# Editing an antibody against ribosome-binding factor A

Our target is ribosome-binding factor A from Myxococcota: MADVKRSTRVAESLREELASLVSLELGDPRLVGVIIARVDLTDDLRFAKIYIRIMQTTVTEEDQKRALEGLARASGFLRREVTTRLSLRAAPELRFLYDAGQDARQRVEELLHEIDTDQKKKK

We start from this antibody Fv, its heavy chain (HC) and light chain (LC) each numbered sequentially: VH: DVQLKQSGPGLVQPSQSLSITCTVSGFLNDKVILHWVRQSPGKGLEWLGVILWNGQTHYNAAFISRLTISKDNSKSQVFFKMNSLQANDTGIYYCGRWDLDDLHMYWGQGTSVTVSS VL: DIQMTQTTSSLSASLGDRVTISCRASQDIYEALNWYQQKPDGTVKLLIYYADDLASGVPSRFSGSGSGTDYSLTISNLEQEDIATYFCQQIFKKQRTFGGGTKLEIK

Co-folded model of the target and the binder:
Amino acid sequence: MADVKRSTRVAESLREELASLVSLELGDPRLVGVIIARVDLTDDLRFAKIYIRIMQTTVTEEDQKRALEGLARASGFLRREVTTRLSLRAAPELRFLYDAGQDARQRVEELLHEIDTDQKKKK
Amino acid sequence: DVQLKQSGPGLVQPSQSLSITCTVSGFLNDKVILHWVRQSPGKGLEWLGVILWNGQTHYNAAFISRLTISKDNSKSQVFFKMNSLQANDTGIYYCGRWDLDDLHMYWGQGTSVTVSS
Amino acid sequence: DIQMTQTTSSLSASLGDRVTISCRASQDIYEALNWYQQKPDGTVKLLIYYADDLASGVPSRFSGSGSGTDYSLTISNLEQEDIATYFCQQIFKKQRTFGGGTKLEIK
């Protein structure tokens, strides 16, 4: 029996549960504004990369480090809770990473908007 | 240095409201978290609630029905209002500022509140 | 709510002593624990954040340790200015809670 979509379905559930725990339950001030943007989970469900963003106007490298440190401190709790909530046989290992590609994508989108606006003005 | 200065009444009648203003040195920004704590003779220190830069609040469940925390960023002020005070609300009320950049919490001088009939 | 217990409410010690103050949580708090000093005049300041990180401006004779549910604050070489009440606080959950405090007196 093969479930080609299982790791993708579990990854989305994992994203939702982690977002809930971080925003609603954890009190560590370093986690304020942290968003769980995306989860990449291995097919065997043993390893997850958790990509985060921070809801701030400007996000510095020090801001990223602080948030990642807070998540690392809470990772034992987060592993236990998601394992329980998703009824997994074993806790996946969680690695938290800052989603730098989101920031780069946003800059490209802003640049394209400026180019599009300039072309419209040339009418 | 970070300074927090508190103002508000010292004597409150039963069932009345308590209002305290905490004025914080410097600008309130998205790296500052403001807390309220009280100390009472029978219960020691109790965390009452927090307000974030964006105005989001979280309250101690025991106080959520009668506590409101708000702020005015332009004045660097945080406001504490608690309704329906009774004698067991007598104590010292503190505001505190958690600063994410240095991971340090700074406390106001405290406001002594007595609830008497 | 996570209950924080400081079983020793009052402690007497001599100048120069090494003093240890204990704090127990009702569940694992993953080192999300602060220590505060309240002086007799009511002034409160942070000493230790996240179990073992010394706050800026705090003398190095203060240290924190612990994990899981058991935490402690140690004062080496006790000084007169250390007369105070010491509180632990968990910041693991949004519903933050304090221990009952330990009053330190000098003989």

Every structure and effect here is a model's prediction, and none has been tested in the lab.

## Around the target's D28 and P29

We begin with L to Y at HC position 100, and the predicted interaction with the target suffers badly. The leucine, in the third HC loop, rests against the target's P29. Tyrosine keeps that contact, reaches the target's R30 and R66, and adds hydrogen bonds involving the backbone. These added contacts don't explain the loss, though a rigid ring may fit this spot less comfortably. The starting design remains our best so far, the incumbent.

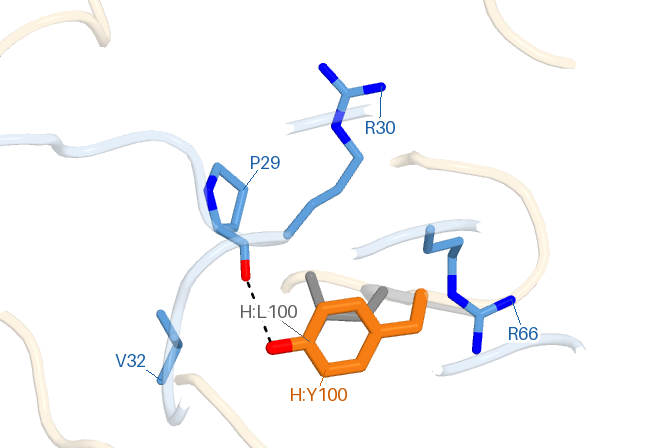
L to Y at HC position 100 near the target's P29, R30, V32 and R66, with the old side chain gray, the new one orange and target residues blue. Throughout, dashed lines are the polar contacts of just the one model drawn; some don't hold up in repeat predictions, and the text doesn't count them.

Given K to M at HC position 31 and L to I at HC position 100, the variant is expected to fall far short of the incumbent in binding. HC K31 forms a salt bridge with the target's D63, whereas neutral methionine leans on the target's Q56. Isoleucine still meets the target's P29 and adds R66. The lost bridge is a plausible cost, but we can't separate it from the change of shape at position 100.

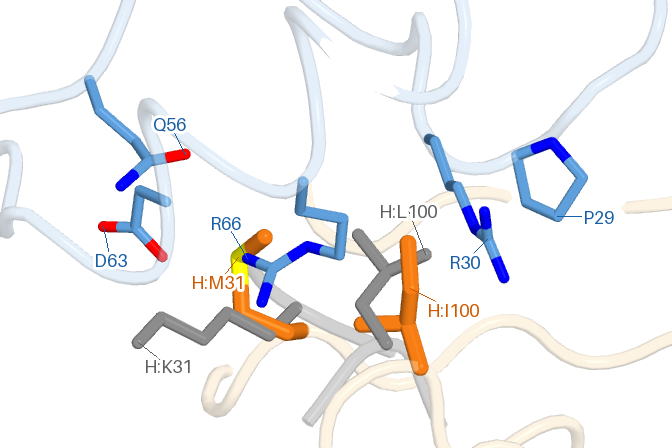
K to M at HC position 31 and L to I at HC position 100, with the target's P29, Q56, D63 and R66.

Now we change A to N at LC position 32, and the predicted outcome for binding is an improvement. Alanine, in the first LC loop, has no steady contact with the target. Asparagine just grazes the target's D28 and R73, while a backbone hydrogen bond between LC Y50 and that arginine disappears. A small amide may suit these charged neighbors, though such faint contacts explain little. This variant becomes the incumbent.

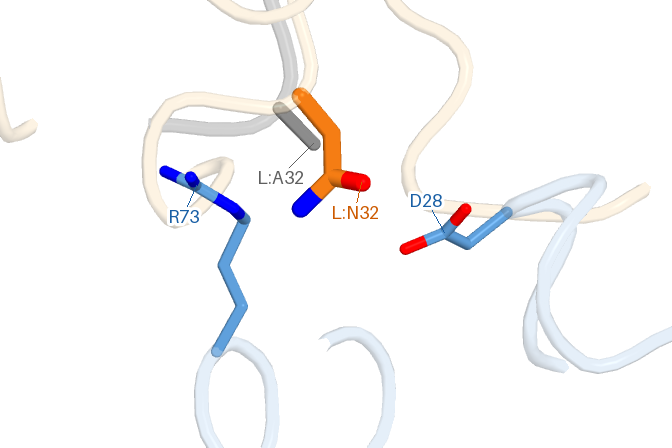
A to N at LC position 32, beside the target's D28 and R73.

The next trial pairs W to M at HC position 98 with L to W at HC position 100, and the modelled interaction suffers greatly. Both positions touch the target's P29 before and after, and the new tryptophan extends to the target's D63 and R66. Bulk at position 100 could be the trouble, as could losing the ring at 98. We keep neither edit.

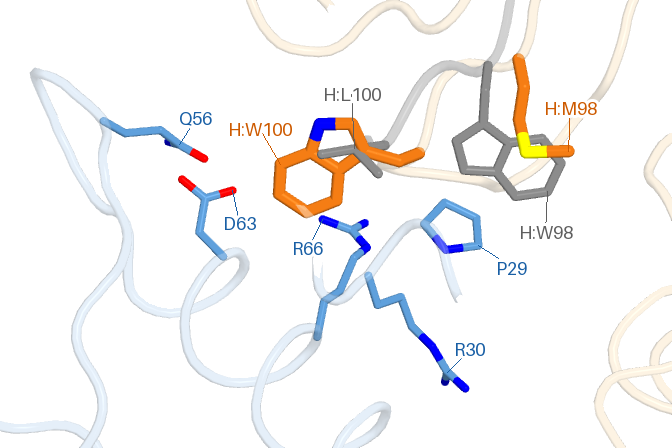
W to M at HC position 98 and L to W at HC position 100, with the target's P29, D63 and R66.

## The face around the target's F77

With D to E at HC position 101 and F to D at LC position 92, we expect binding far below the incumbent's. HC D101 sits near a like charge, the target's D63, and glutamate instead brushes the target's R66, which seems harmless. LC F92, in the third LC loop, nestles against the target's L26 and F77. Aspartate keeps the backbone hydrogen bond to the target's G27 but gives up both hydrophobic contacts, and LC K93 loses its salt bridge to the target's E25. Position 92 is the likelier culprit, though the pair leaves that open.

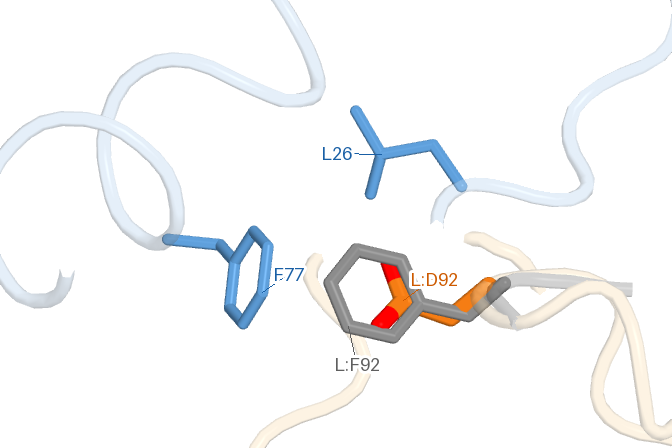
F to D at LC position 92, with the target's L26 and F77.

Take F to K at LC position 92 on its own: the computed outcome is a steep decline. The model can't place this variant with confidence, so we have no new contacts to read. Presumably a charged, flexible chain is a poor substitute for a ring against the target's L26 and F77.

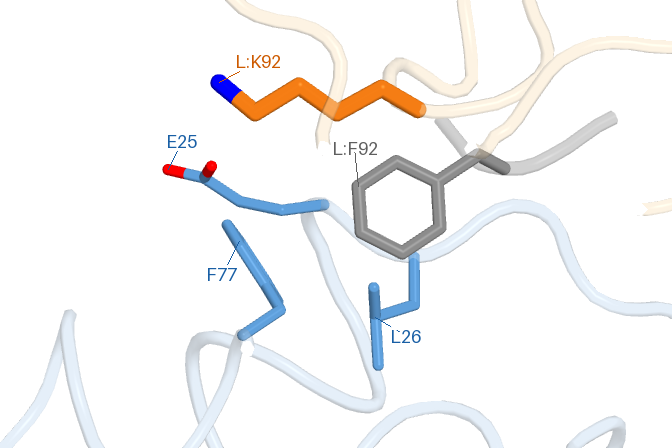
F to K at LC position 92, with the target's E25, L26 and F77.

When we make Y to D at LC position 30, the predicted interaction suffers. Tyrosine lies across the target's G76 and F77, while aspartate only skims the target's R73 and A74. A nearby positive charge apparently can't repay the loss of nonpolar contact. The incumbent stands.

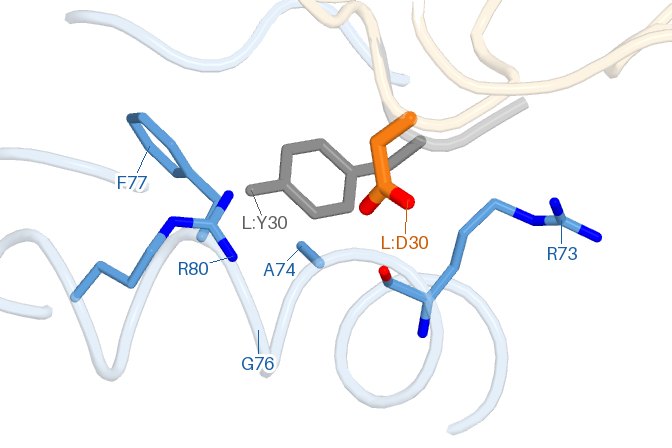
Y to D at LC position 30, with the target's R73, A74, G76 and F77.

Given Y to L at LC position 30 and Y to D at LC position 50, the variant is expected to roughly equal the incumbent. Leucine preserves the contact with the target's F77, which fits the idea that position 30 needs a hydrophobic surface. LC Y50 lies against the target's D28 and R30 and hydrogen-bonds to D28; aspartate trades that for salt bridges to the target's R30 and R73. Meanwhile, the bridge from LC K93 to the target's E25 goes. Gains and losses may cancel, and neither edit is kept.

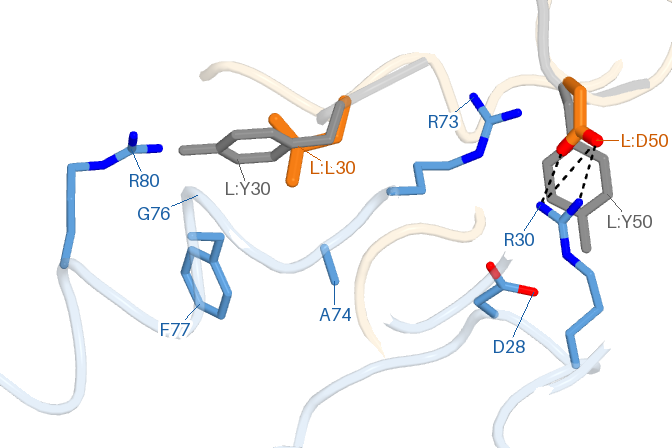
Y to L at LC position 30 and Y to D at LC position 50, with the target's D28, R30, R73 and F77.

## The target's E25 to V32 stretch and its charged neighbors

Next come L to D at HC position 52 and W to Y at HC position 98, and the predicted result is better binding. Position 52 touches the target's V32 before and after, and position 98 stays on the target's P29. Elsewhere, HC L100 gains the target's R66 and LC K94 gains L26, while LC K93 lets go of E25. Smaller side chains may let the loops settle differently, but the contacts offer no clear reason, and neither edit can take the credit alone. Both enter the incumbent.

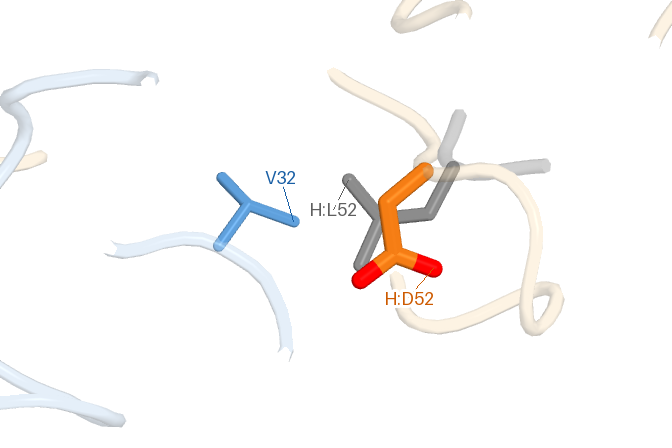
L to D at HC position 52, beside the target's V32.

With E to L at LC position 31, the modelled interaction is essentially unaffected. Glutamate forms a salt bridge with the target's R73, and leucine rests against the same residue. Arginine has a hydrocarbon stem as well as a charged tip, so perhaps either partner serves. We keep the glutamate.

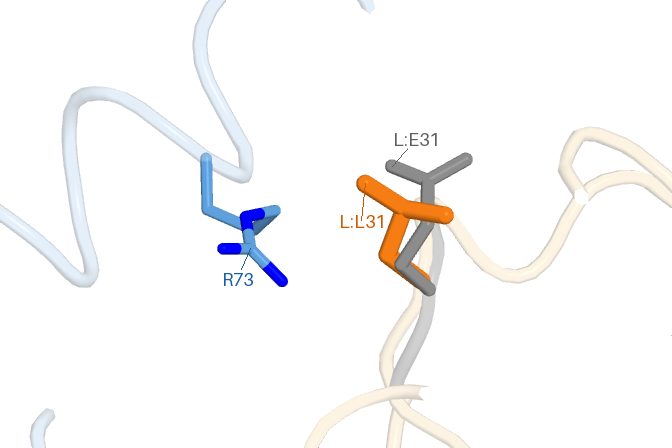
E to L at LC position 31, beside the target's R73.

Given K to R at LC position 93, we expect the variant to bind about as well as the incumbent. Both side chains lie against the target's F77, and arginine also bridges to the target's E25. That bridge seems to be worth little, so lysine stays.

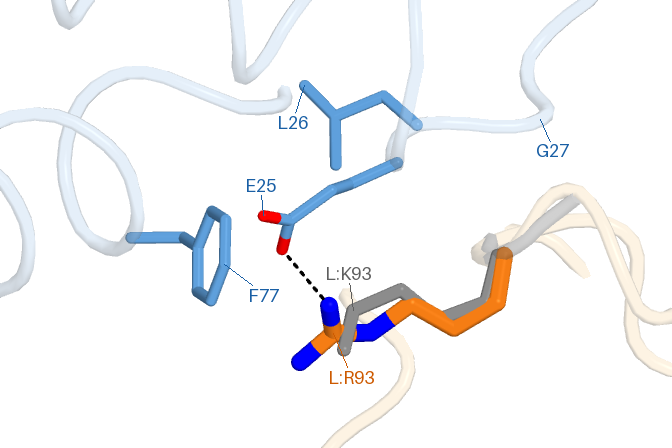
K to R at LC position 93, with the target's E25, L26, G27 and F77.

We now make Y to E at HC position 98 and I to T at LC position 91, and the computed outcome is no real change. Glutamate still touches the target's P29, suggesting that a ring at 98 is optional. Threonine loses isoleucine's contact with that proline but retains the backbone hydrogen bond to the target's D28, which needs no particular side chain. The incumbent stays.

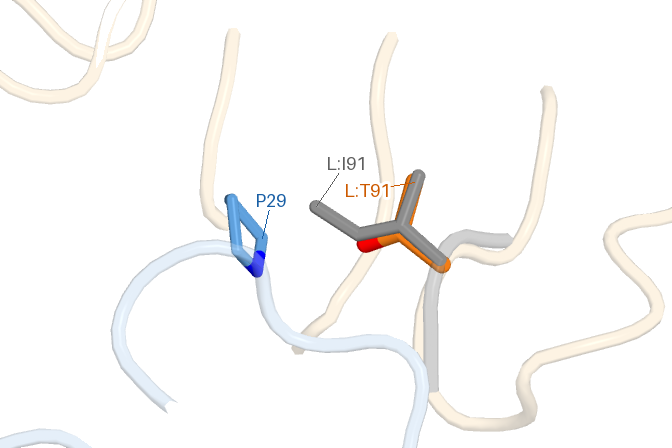
I to T at LC position 91, beside the target's P29.

After I to H at LC position 91 and K to L at LC position 93, the predicted interaction is about the same. Histidine keeps both the backbone bond to the target's D28 and the contact with P29. Leucine leaves the target's F77 and only brushes E25, L26 and G27. Both positions appear tolerant, and we carry neither edit forward.

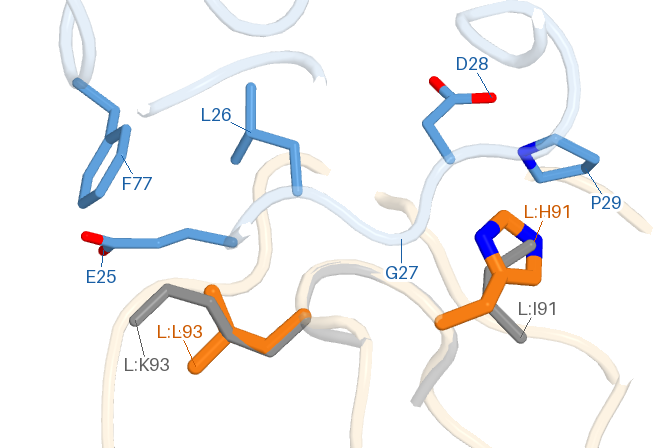
I to H at LC position 91 and K to L at LC position 93, with the target's E25 through P29 and F77.

Given F to H at LC position 92, the variant is expected to roughly match the incumbent. Histidine loses the target's L26 but holds on to F77 and the backbone bond to G27. Set beside aspartate and lysine, this suggests that a flat, largely neutral ring is what counts here. Phenylalanine stays.

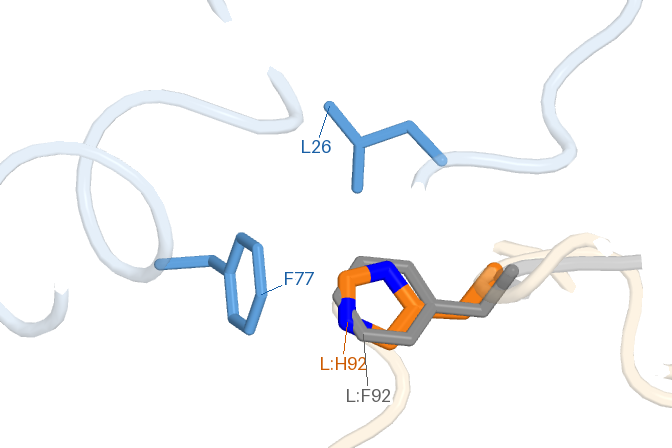
F to H at LC position 92, with the target's L26 and F77.

We make K to R at HC position 31 and D to E at HC position 52, and predicted binding is about unchanged. Arginine preserves the salt bridge to the target's D63 but comes close to the target's positive R66. Glutamate meets the target's V32 as aspartate does. These conservative edits appear to preserve what matters, and the incumbent remains.

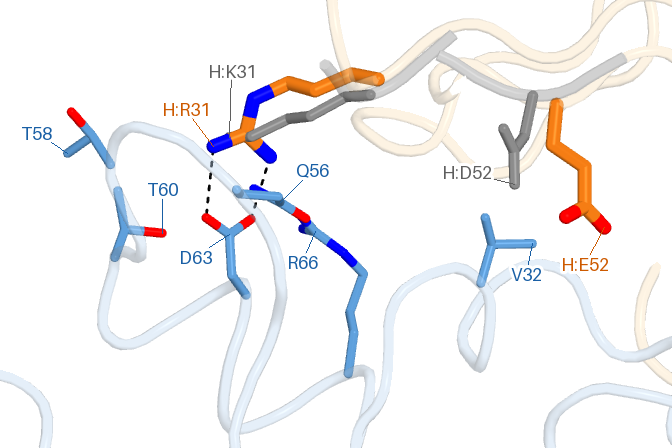
K to R at HC position 31 and D to E at HC position 52, with the target's V32, D63 and R66.

## The whole interface

The best design carries A to N at LC position 32, L to D at HC position 52 and W to Y at HC position 98. It has a confidently modelled interface and is predicted to bind far better than the start.

Here is its sequence: VH: DVQLKQSGPGLVQPSQSLSITCTVSGFLNDKVILHWVRQSPGKGLEWLGVIDWNGQTHYNAAFISRLTISKDNSKSQVFFKMNSLQANDTGIYYCGRYDLDDLHMYWGQGTSVTVSS VL: DIQMTQTTSSLSASLGDRVTISCRASQDIYENLNWYQQKPDGTVKLLIYYADDLASGVPSRFSGSGSGTDYSLTISNLEQEDIATYFCQQIFKKQRTFGGGTKLEIK

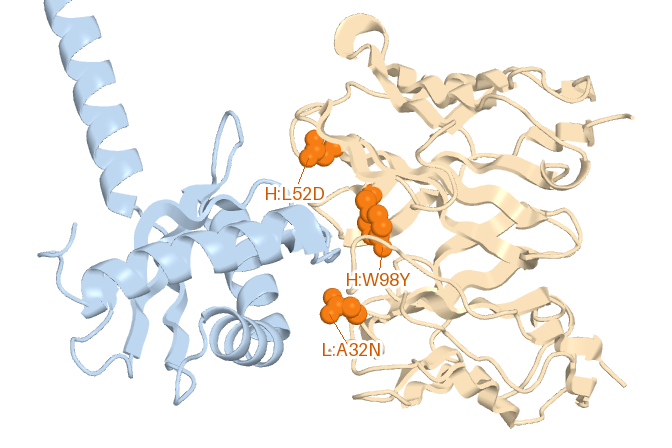
The final complex, with the target pale blue, the binder pale orange and the side chains that differ from the start as orange spheres.

So what does this target want? In the model, LC positions 91, 92 and 94 grip the target's E25 to D28 stretch through backbone hydrogen bonds. Beside the target's F77, the predictions favor a ring at LC position 92 and a hydrophobic side chain at LC position 30. Against the target's P29 they favor leucine at HC position 100, and opposite D63 probably a positive charge at HC position 31. They also favor asparagine over alanine at LC position 32 and, as a pair, aspartate at HC position 52 with tyrosine at 98.

LC positions 31, 91 and 93 look forgiving. The predictions argue against lysine, and probably aspartate, at LC position 92, aspartate at LC position 30, and tyrosine, perhaps any large ring, at HC position 100. They also warn us against assuming that an extra salt bridge or hydrogen bond makes a better design.